# Fitting a minibinder to an E2 ubiquitin-conjugating enzyme

This site on an E2 ubiquitin-conjugating enzyme mixes greasy side chains with charged ones and exposed loop backbone. A binder has to cover the nonpolar surface without stranding polar groups that would otherwise be satisfied by water. All structures and binding effects described here came from computation, not experiment.

Target sequence: MSTSNVENLNPNVIRLVTKELLDLQKNPPEGIRVTLNESDVTDIHAVIEGPEETPYEGGSFEVKLILNRNFPQEPPKGFFLTKIFHPNVAQNGEICVNTLKKDWQPNYGIKHILLTIKCLLIVPNPESALNEEAGKLILEQYENYCSRAKLFTEIHARPSLSK

Starting binder, 82 residues: EEDDDEEEREAWELYRKLMKRRGDNKEYTFEALIFFEEAMKLLKKVKRLRKRRKGPESEKFYKREAKVVLRILRKQLEKEEE

The predicted pose of the binder on its target:
Amino acid sequence: MSTSNVENLNPNVIRLVTKELLDLQKNPPEGIRVTLNESDVTDIHAVIEGPEETPYEGGSFEVKLILNRNFPQEPPKGFFLTKIFHPNVAQNGEICVNTLKKDWQPNYGIKHILLTIKCLLIVPNPESALNEEAGKLILEQYENYCSRAKLFTEIHARPSLSK
Amino acid sequence: EEDDDEEEREAWELYRKLMKRRGDNKEYTFEALIFFEEAMKLLKKVKRLRKRRKGPESEKFYKREAKVVLRILRKQLEKEEE
Repeated sequence: MSTSNVENLNPNVIRLVTKELLDLQKNPPEGIRVTLNESDVTDIHAVIEGPEETPYEGGSFEVKLILNRNFPQEPPKGFFLTKIFHPNVAQNGEICVNTLKKDWQPNYGIKHILLTIKCLLIVPNPESALNEEAGKLILEQYENYCSRAKLFTEIHARPSLSK
Repeated sequence: EEDDDEEEREAWELYRKLMKRRGDNKEYTFEALIFFEEAMKLLKKVKRLRKRRKGPESEKFYKREAKVVLRILRKQLEKEEE
């Protein structure tokens, strides 16, 4: 099995992450599902349902986490694989590193980072925008931001709408 | 002002409820604590922006978001009462 997209992680870290992923499948937080790849436990995918009362409501958003060699001292990198209009998500889907690092502690885990990402859908940080257009709209023309984010959700995050 | 303190009072009320129910289920309270901390950060931003009188749309945005987070937290605590 290839480790092509992951640095060489400490075996104890891999073991703890594996245990956490199994527990997350058994006891998922509301609106979050994780997919365990038994052939490569560092291949971490999750689906986060768009939170209620947000323009993402009704959408299903696939997220990929990447553990680097500094994990758990630094949080995972996160990418939205589902296209999304959001101030803190770059065009390539990358989630703002500074946003994920701000409240991270080494004793946290995958559950915490997924909950942080869910919270980011609820409360975008427009002052540190990777998507400047979204950041500008959310502050200056909030209803236009919501309409555009909702349109993106309807187009890209509703699997039943596309073949 | 007193209107701004209303959301803070609600946040602290929910925090006290959360800590009473924590018991042995630390993983359940973990998510709720994240939401509480986020609500408090948002309310601090509101106070800071009001004090500087800069960006009234930003103040309005952060207050709205704090209310959404508190509503989600309240729903989560009500669900556990079942």

The binder met the target mainly through its second and third helices. Each round mutated the baseline, meaning the best design so far, and was compared with it.

## Round 1: Glu57Arg/Glu65Ile

This pair was expected to enhance affinity greatly. Binder Ile65 lay against target Val123, as the glutamate had, while Arg57 grazed target Leu139 and Glu140. Binder Phe61 also gained contact with target Pro124. Removing an acid from beside a nonpolar residue plausibly helped, although neither mutation was tested alone. Both entered the baseline.

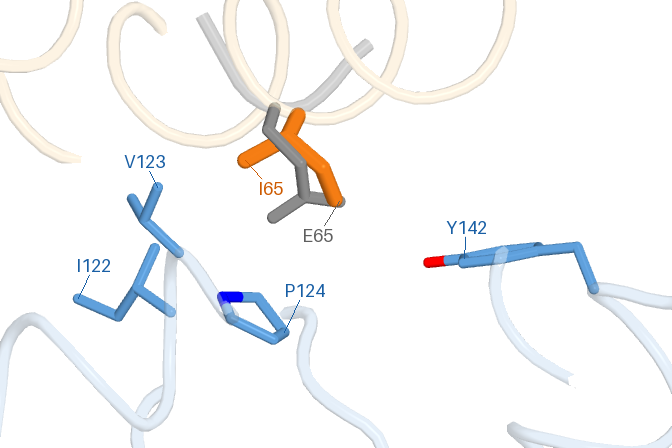
Glu65Ile near target Ile122, Val123, Pro124 and Tyr142, with the old side chain gray, the new one orange and target residues blue. Only one of the repeated predictions is pictured each time, with dashes for its possible hydrogen bonds; the text goes by what most predictions agree on, which may be fewer bonds.

## Round 2: Phe61Leu/Val68Ile

The variant ranked far lower, and no reliable bound arrangement emerged. Binder Phe61 had rested among target Pro124, Pro126, Ile138, Leu139 and Tyr142, whereas Val68 only brushed target Glu53 and Ile122. Leucine may have been a poor substitute for a broad, flat ring. The baseline stayed.

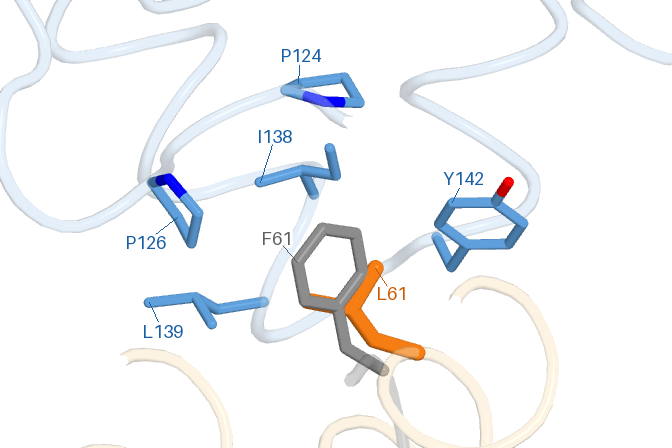
Phe61Leu with target Pro124, Pro126, Ile138, Leu139 and Tyr142.

## Round 3: Lys41Asn/Val68Lys

Predicted binding weakened sharply, leaving the binder's placement uncertain. Binder Lys41 had formed a salt bridge with target Asp103, which neutral asparagine could not reproduce. A long, charged side chain at 68 may also have fitted badly near target Ile122. Neither mutation was kept.

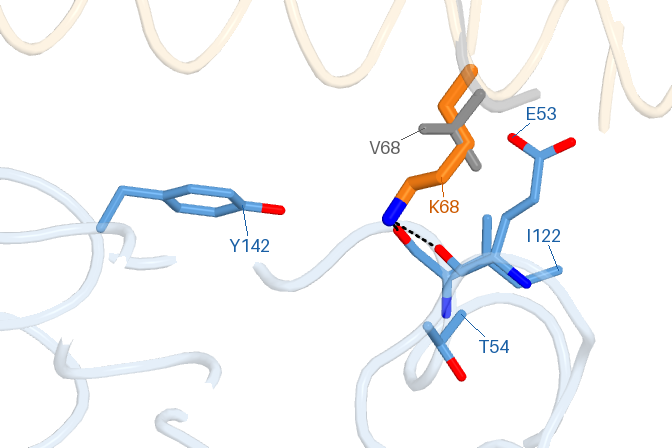
Val68Lys with target Glu53, Thr54, Ile122 and Tyr142.

## Round 4: Glu31Trp/Lys45Arg

These mutations were expected to reduce affinity, and were dropped. Binder Trp31 touched target Leu115 and Lys118 but gave up the glutamate's salt bridge to that lysine. Arg45 preserved the ion pair with target Glu127, while binder Tyr62 lost its hydrogen bond to the same residue. Added bulk apparently did not repay the polar losses.

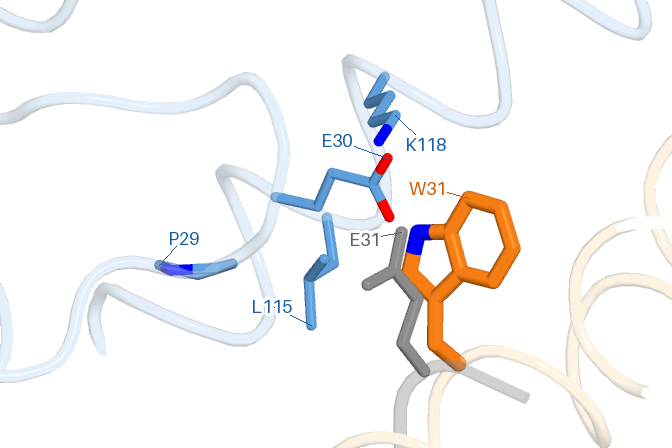
Glu31Trp with target Pro29, Glu30, Leu115 and Lys118.

## Round 5: Phe61Ile/Ile72Asp

The design fell far below the baseline and was discarded, with no trustworthy model of the complex. Binder position 61 again lost its ring, and position 72, which had leaned on target Ile122, became an acid near a nonpolar surface and target Glu52. Either change could have been responsible.

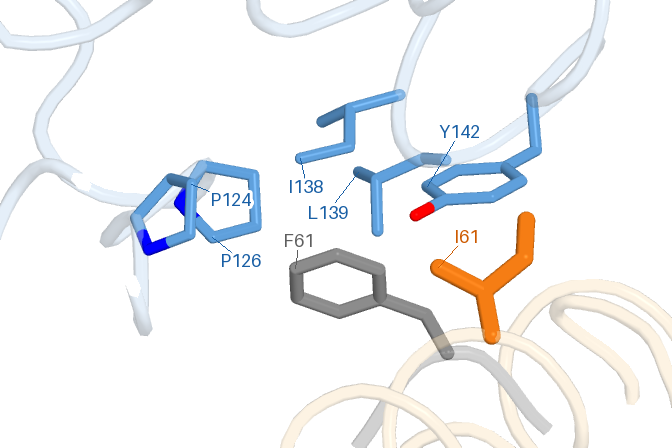
Phe61Ile with target Pro124, Pro126, Ile138, Leu139 and Tyr142.

## Round 6: Arg64Ile/Arg71Lys

The modelled interaction got weaker, so the baseline held. Binder Ile64 still touched target Tyr142, Lys71 still paired with target Glu53, and binder Ile65 even gained contact with Tyr142. These contacts did not explain the decline.

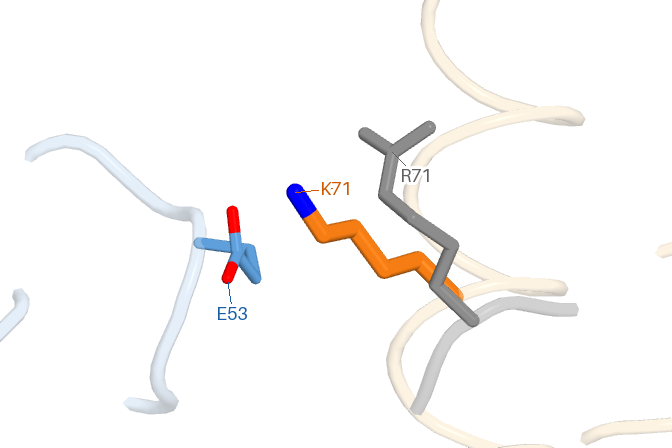
Arg71Lys beside target Glu53.

## Round 7: Glu27Leu/Lys75Tyr

A large loss of affinity was predicted, and the binder could not be placed with confidence. Binder Glu27, in a loop, had only skimmed target Lys111, but Lys75 had bridged to target Glu52 and Glu53. Losing the positive charge facing those acids seemed the likelier cause. The pair was set aside.

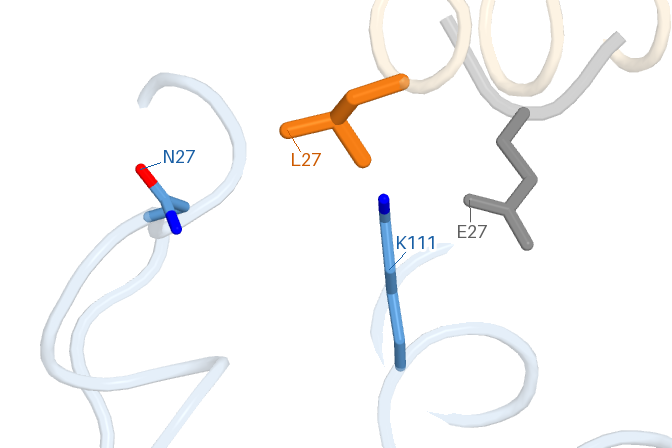
Glu27Leu near target Asn27 and Lys111, with the variant laid onto the earlier design's pose.

## Round 8: Phe61Gln/Tyr62Arg

This variant ranked much lower, gave no dependable complex and was not kept. Besides removing the binder's Phe61 ring, it replaced Tyr62, which had touched target Pro126 and hydrogen-bonded to Glu127. Flexible polar side chains probably covered this proline-rich loop less well than aromatic ones.

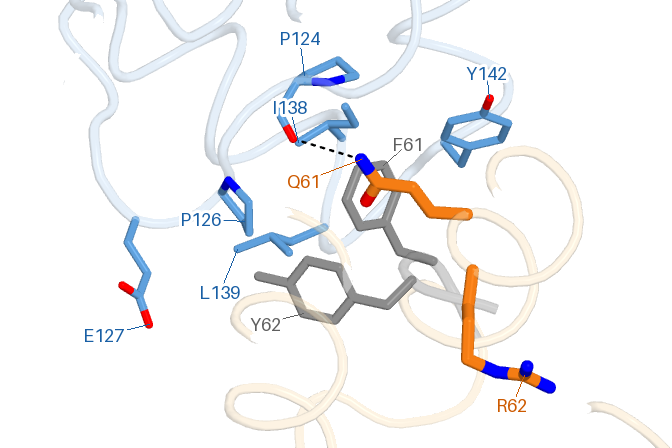
Phe61Gln/Tyr62Arg with target Pro124, Pro126, Glu127, Ile138, Leu139 and Tyr142.

## Round 9: Glu31Gln/Lys45His

Affinity was expected to fall, and the baseline was retained. Binder Gln31 stayed against target Leu115 but offered Lys118 a hydrogen bond in place of a salt bridge. His45 made no persistent target contact, where lysine had paired with target Glu127. The cost could have come from either lost ion pair.

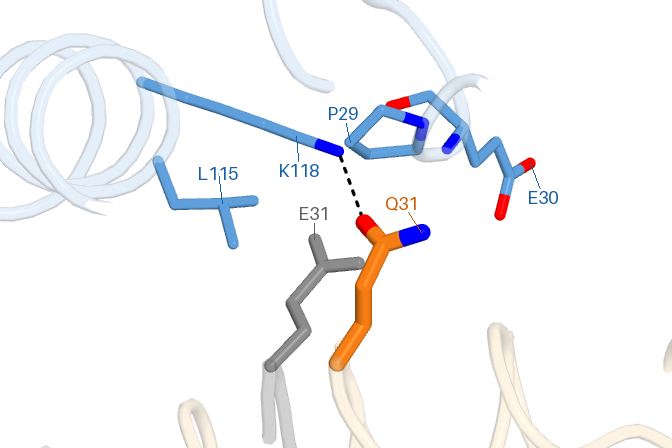
Glu31Gln with target Pro29, Glu30, Leu115 and Lys118.

## Round 10: Phe61Tyr/Ile65Lys

The modelled interaction got stronger. Binder Tyr61 kept a ring against target Pro126, Ile138 and Tyr142 and added a hydrogen bond to the Pro124 backbone. Lys65 retained isoleucine's contact with target Val123 and hydrogen-bonded to the Ile122 backbone and to Tyr142. Both thus combined packing with polar bonding, which may have outweighed losses elsewhere, including the bond from binder Tyr62 to target Glu127. The pair became part of the baseline.

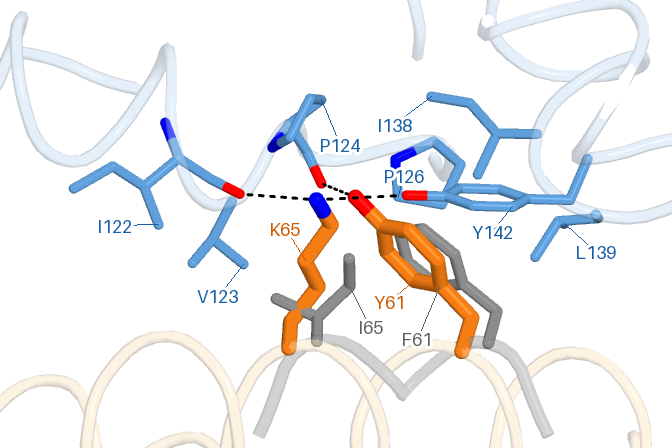
Phe61Tyr/Ile65Lys with target Ile122, Val123, Pro124, Pro126, Ile138, Leu139 and Tyr142.

## Round 11: Phe30Glu/Ile72Leu

This design ranked higher and became the baseline. Binder Glu30 gave up phenylalanine's contact with target Lys111, but stayed against His112 and Leu115 and hydrogen-bonded to the histidine. Leu72 kept target Ile122 and also reached Glu52. Binder Ile34 and Glu38 gained contact with target Cys119 as Phe35 lost it, suggesting a small resettling. The benefit could not be assigned to one mutation.

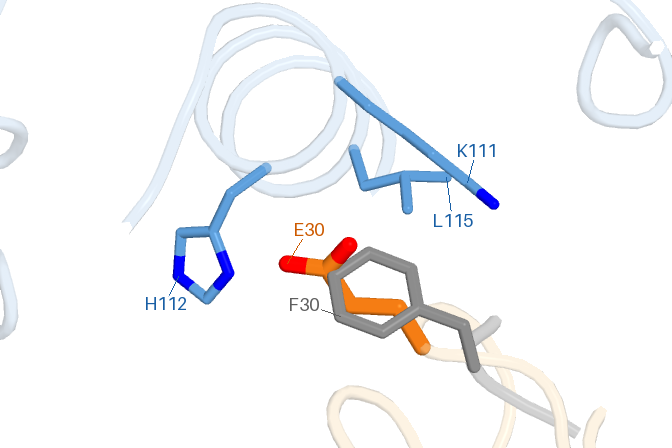
Phe30Glu with target Lys111, His112 and Leu115.

## Round 12: Ile34Met/Lys79Arg

Predicted affinity was essentially unchanged. Binder Met34 still covered target His112 and Leu115, exchanging Cys119 for Thr116, and Arg79 maintained the salt bridge to the target's Glu30. These like-for-like replacements appeared tolerable but were not adopted.

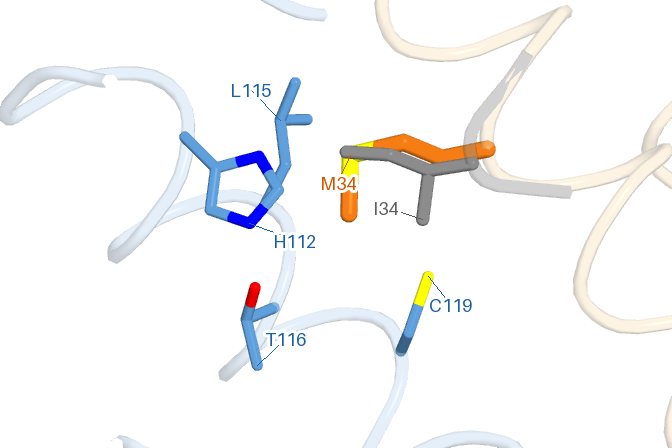
Ile34Met with target His112, Leu115, Thr116 and Cys119.

## Round 13: Glu30Leu/Glu31Gln

The variant ranked about level with the baseline, which stayed. Binder Leu30 lost the hydrogen bond to target His112 but lay against Lys111, His112 and Leu115. Gln31 again hydrogen-bonded to target Lys118. Neither acid therefore looked indispensable, hinting that Lys45His had contributed to the decline in round 9, although the backgrounds differed.

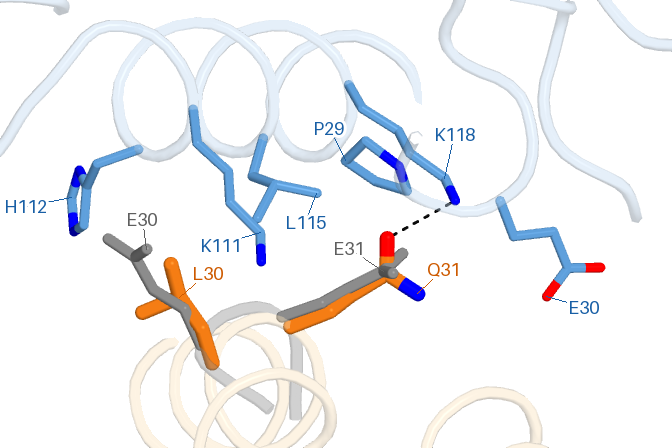
Glu30Leu/Glu31Gln with target Pro29, Glu30, Lys111, His112, Leu115 and Lys118.

## Round 14: Lys65Met/Leu72Gln

Together these were expected to reduce affinity. Binder Met65 touched target Val123 and Tyr142 but lacked lysine's hydrogen bonds. Gln72 stayed on target Ile122 and bonded to the Glu52 backbone, which apparently did not compensate for the loss at 65 or for its own greater polarity. Neither was carried forward.

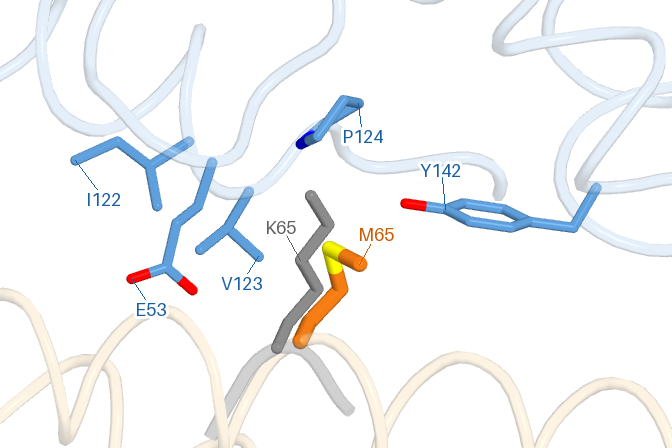
Lys65Met with target Glu53, Ile122, Val123, Pro124 and Tyr142.

## Round 15: Glu31Lys/Arg71Ile

The modelled interaction became much weaker, and the baseline stood. Binder Lys31 left target Leu115 and Lys118, plausibly through charge repulsion, and only grazed the target's Glu30. Ile71 touched target Glu53 but could not form arginine's salt bridge. Binder Glu30 and Ile34 also lost interactions with target His112, and a new ion pair between binder Arg57 and target Glu140 did not rescue the design.

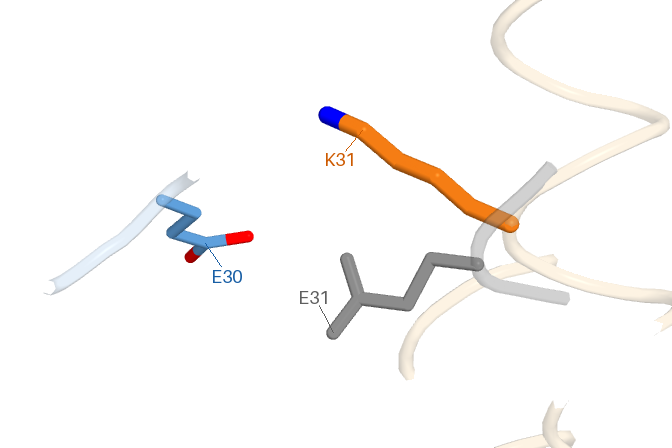
Glu31Lys near target Glu30, with the old binder laid onto the new pose.

## The resulting design

The best design came from round 11 and carried Phe30Glu/Glu57Arg/Phe61Tyr/Glu65Lys/Ile72Leu. It ranked far above the start, with a confidently predicted interface.

Final sequence: EEDDDEEEREAWELYRKLMKRRGDNKEYTEEALIFFEEAMKLLKKVKRLRKRRKGPRSEKYYKRKAKVVLRLLRKQLEKEEE

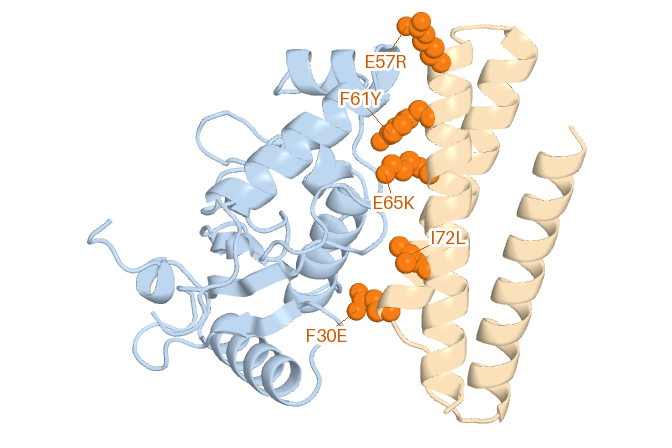
The final complex, with the target pale blue, the binder pale orange and side chains that differ from the start shown as orange spheres.

## What this target wants

Because mutations came in pairs, individual preferences remain inferences. The predictions favored an aromatic ring at binder position 61, against target Pro126, Ile138 and Tyr142. The best combination was Tyr61 with Lys65, both packing while hydrogen-bonding to target backbone. They also favored a hydrophobic residue at binder 72, beside target Ile122. Binder Ile34, Phe35, Glu38 and Leu42 supplied further packing along the target surface from His112 to Val123.

Around this core, the models favored complementary charges: binder Lys41 facing target Asp103, Arg71 and Lys75 facing target Glu53 and Glu52, and lysine or arginine at 79 facing target Glu30. Binder position 31 accommodated glutamate or, in one pairing, glutamine beside target Lys118, and position 30 accepted glutamate or leucine.

The changes to avoid, on these predictions, were removing the ring at binder 61, placing an acid at 65 or 72, putting lysine or tryptophan at 31, and stripping positive charge from 41, 45, 71 or 75. Enlarging Val68 also appeared only in designs that ranked far lower.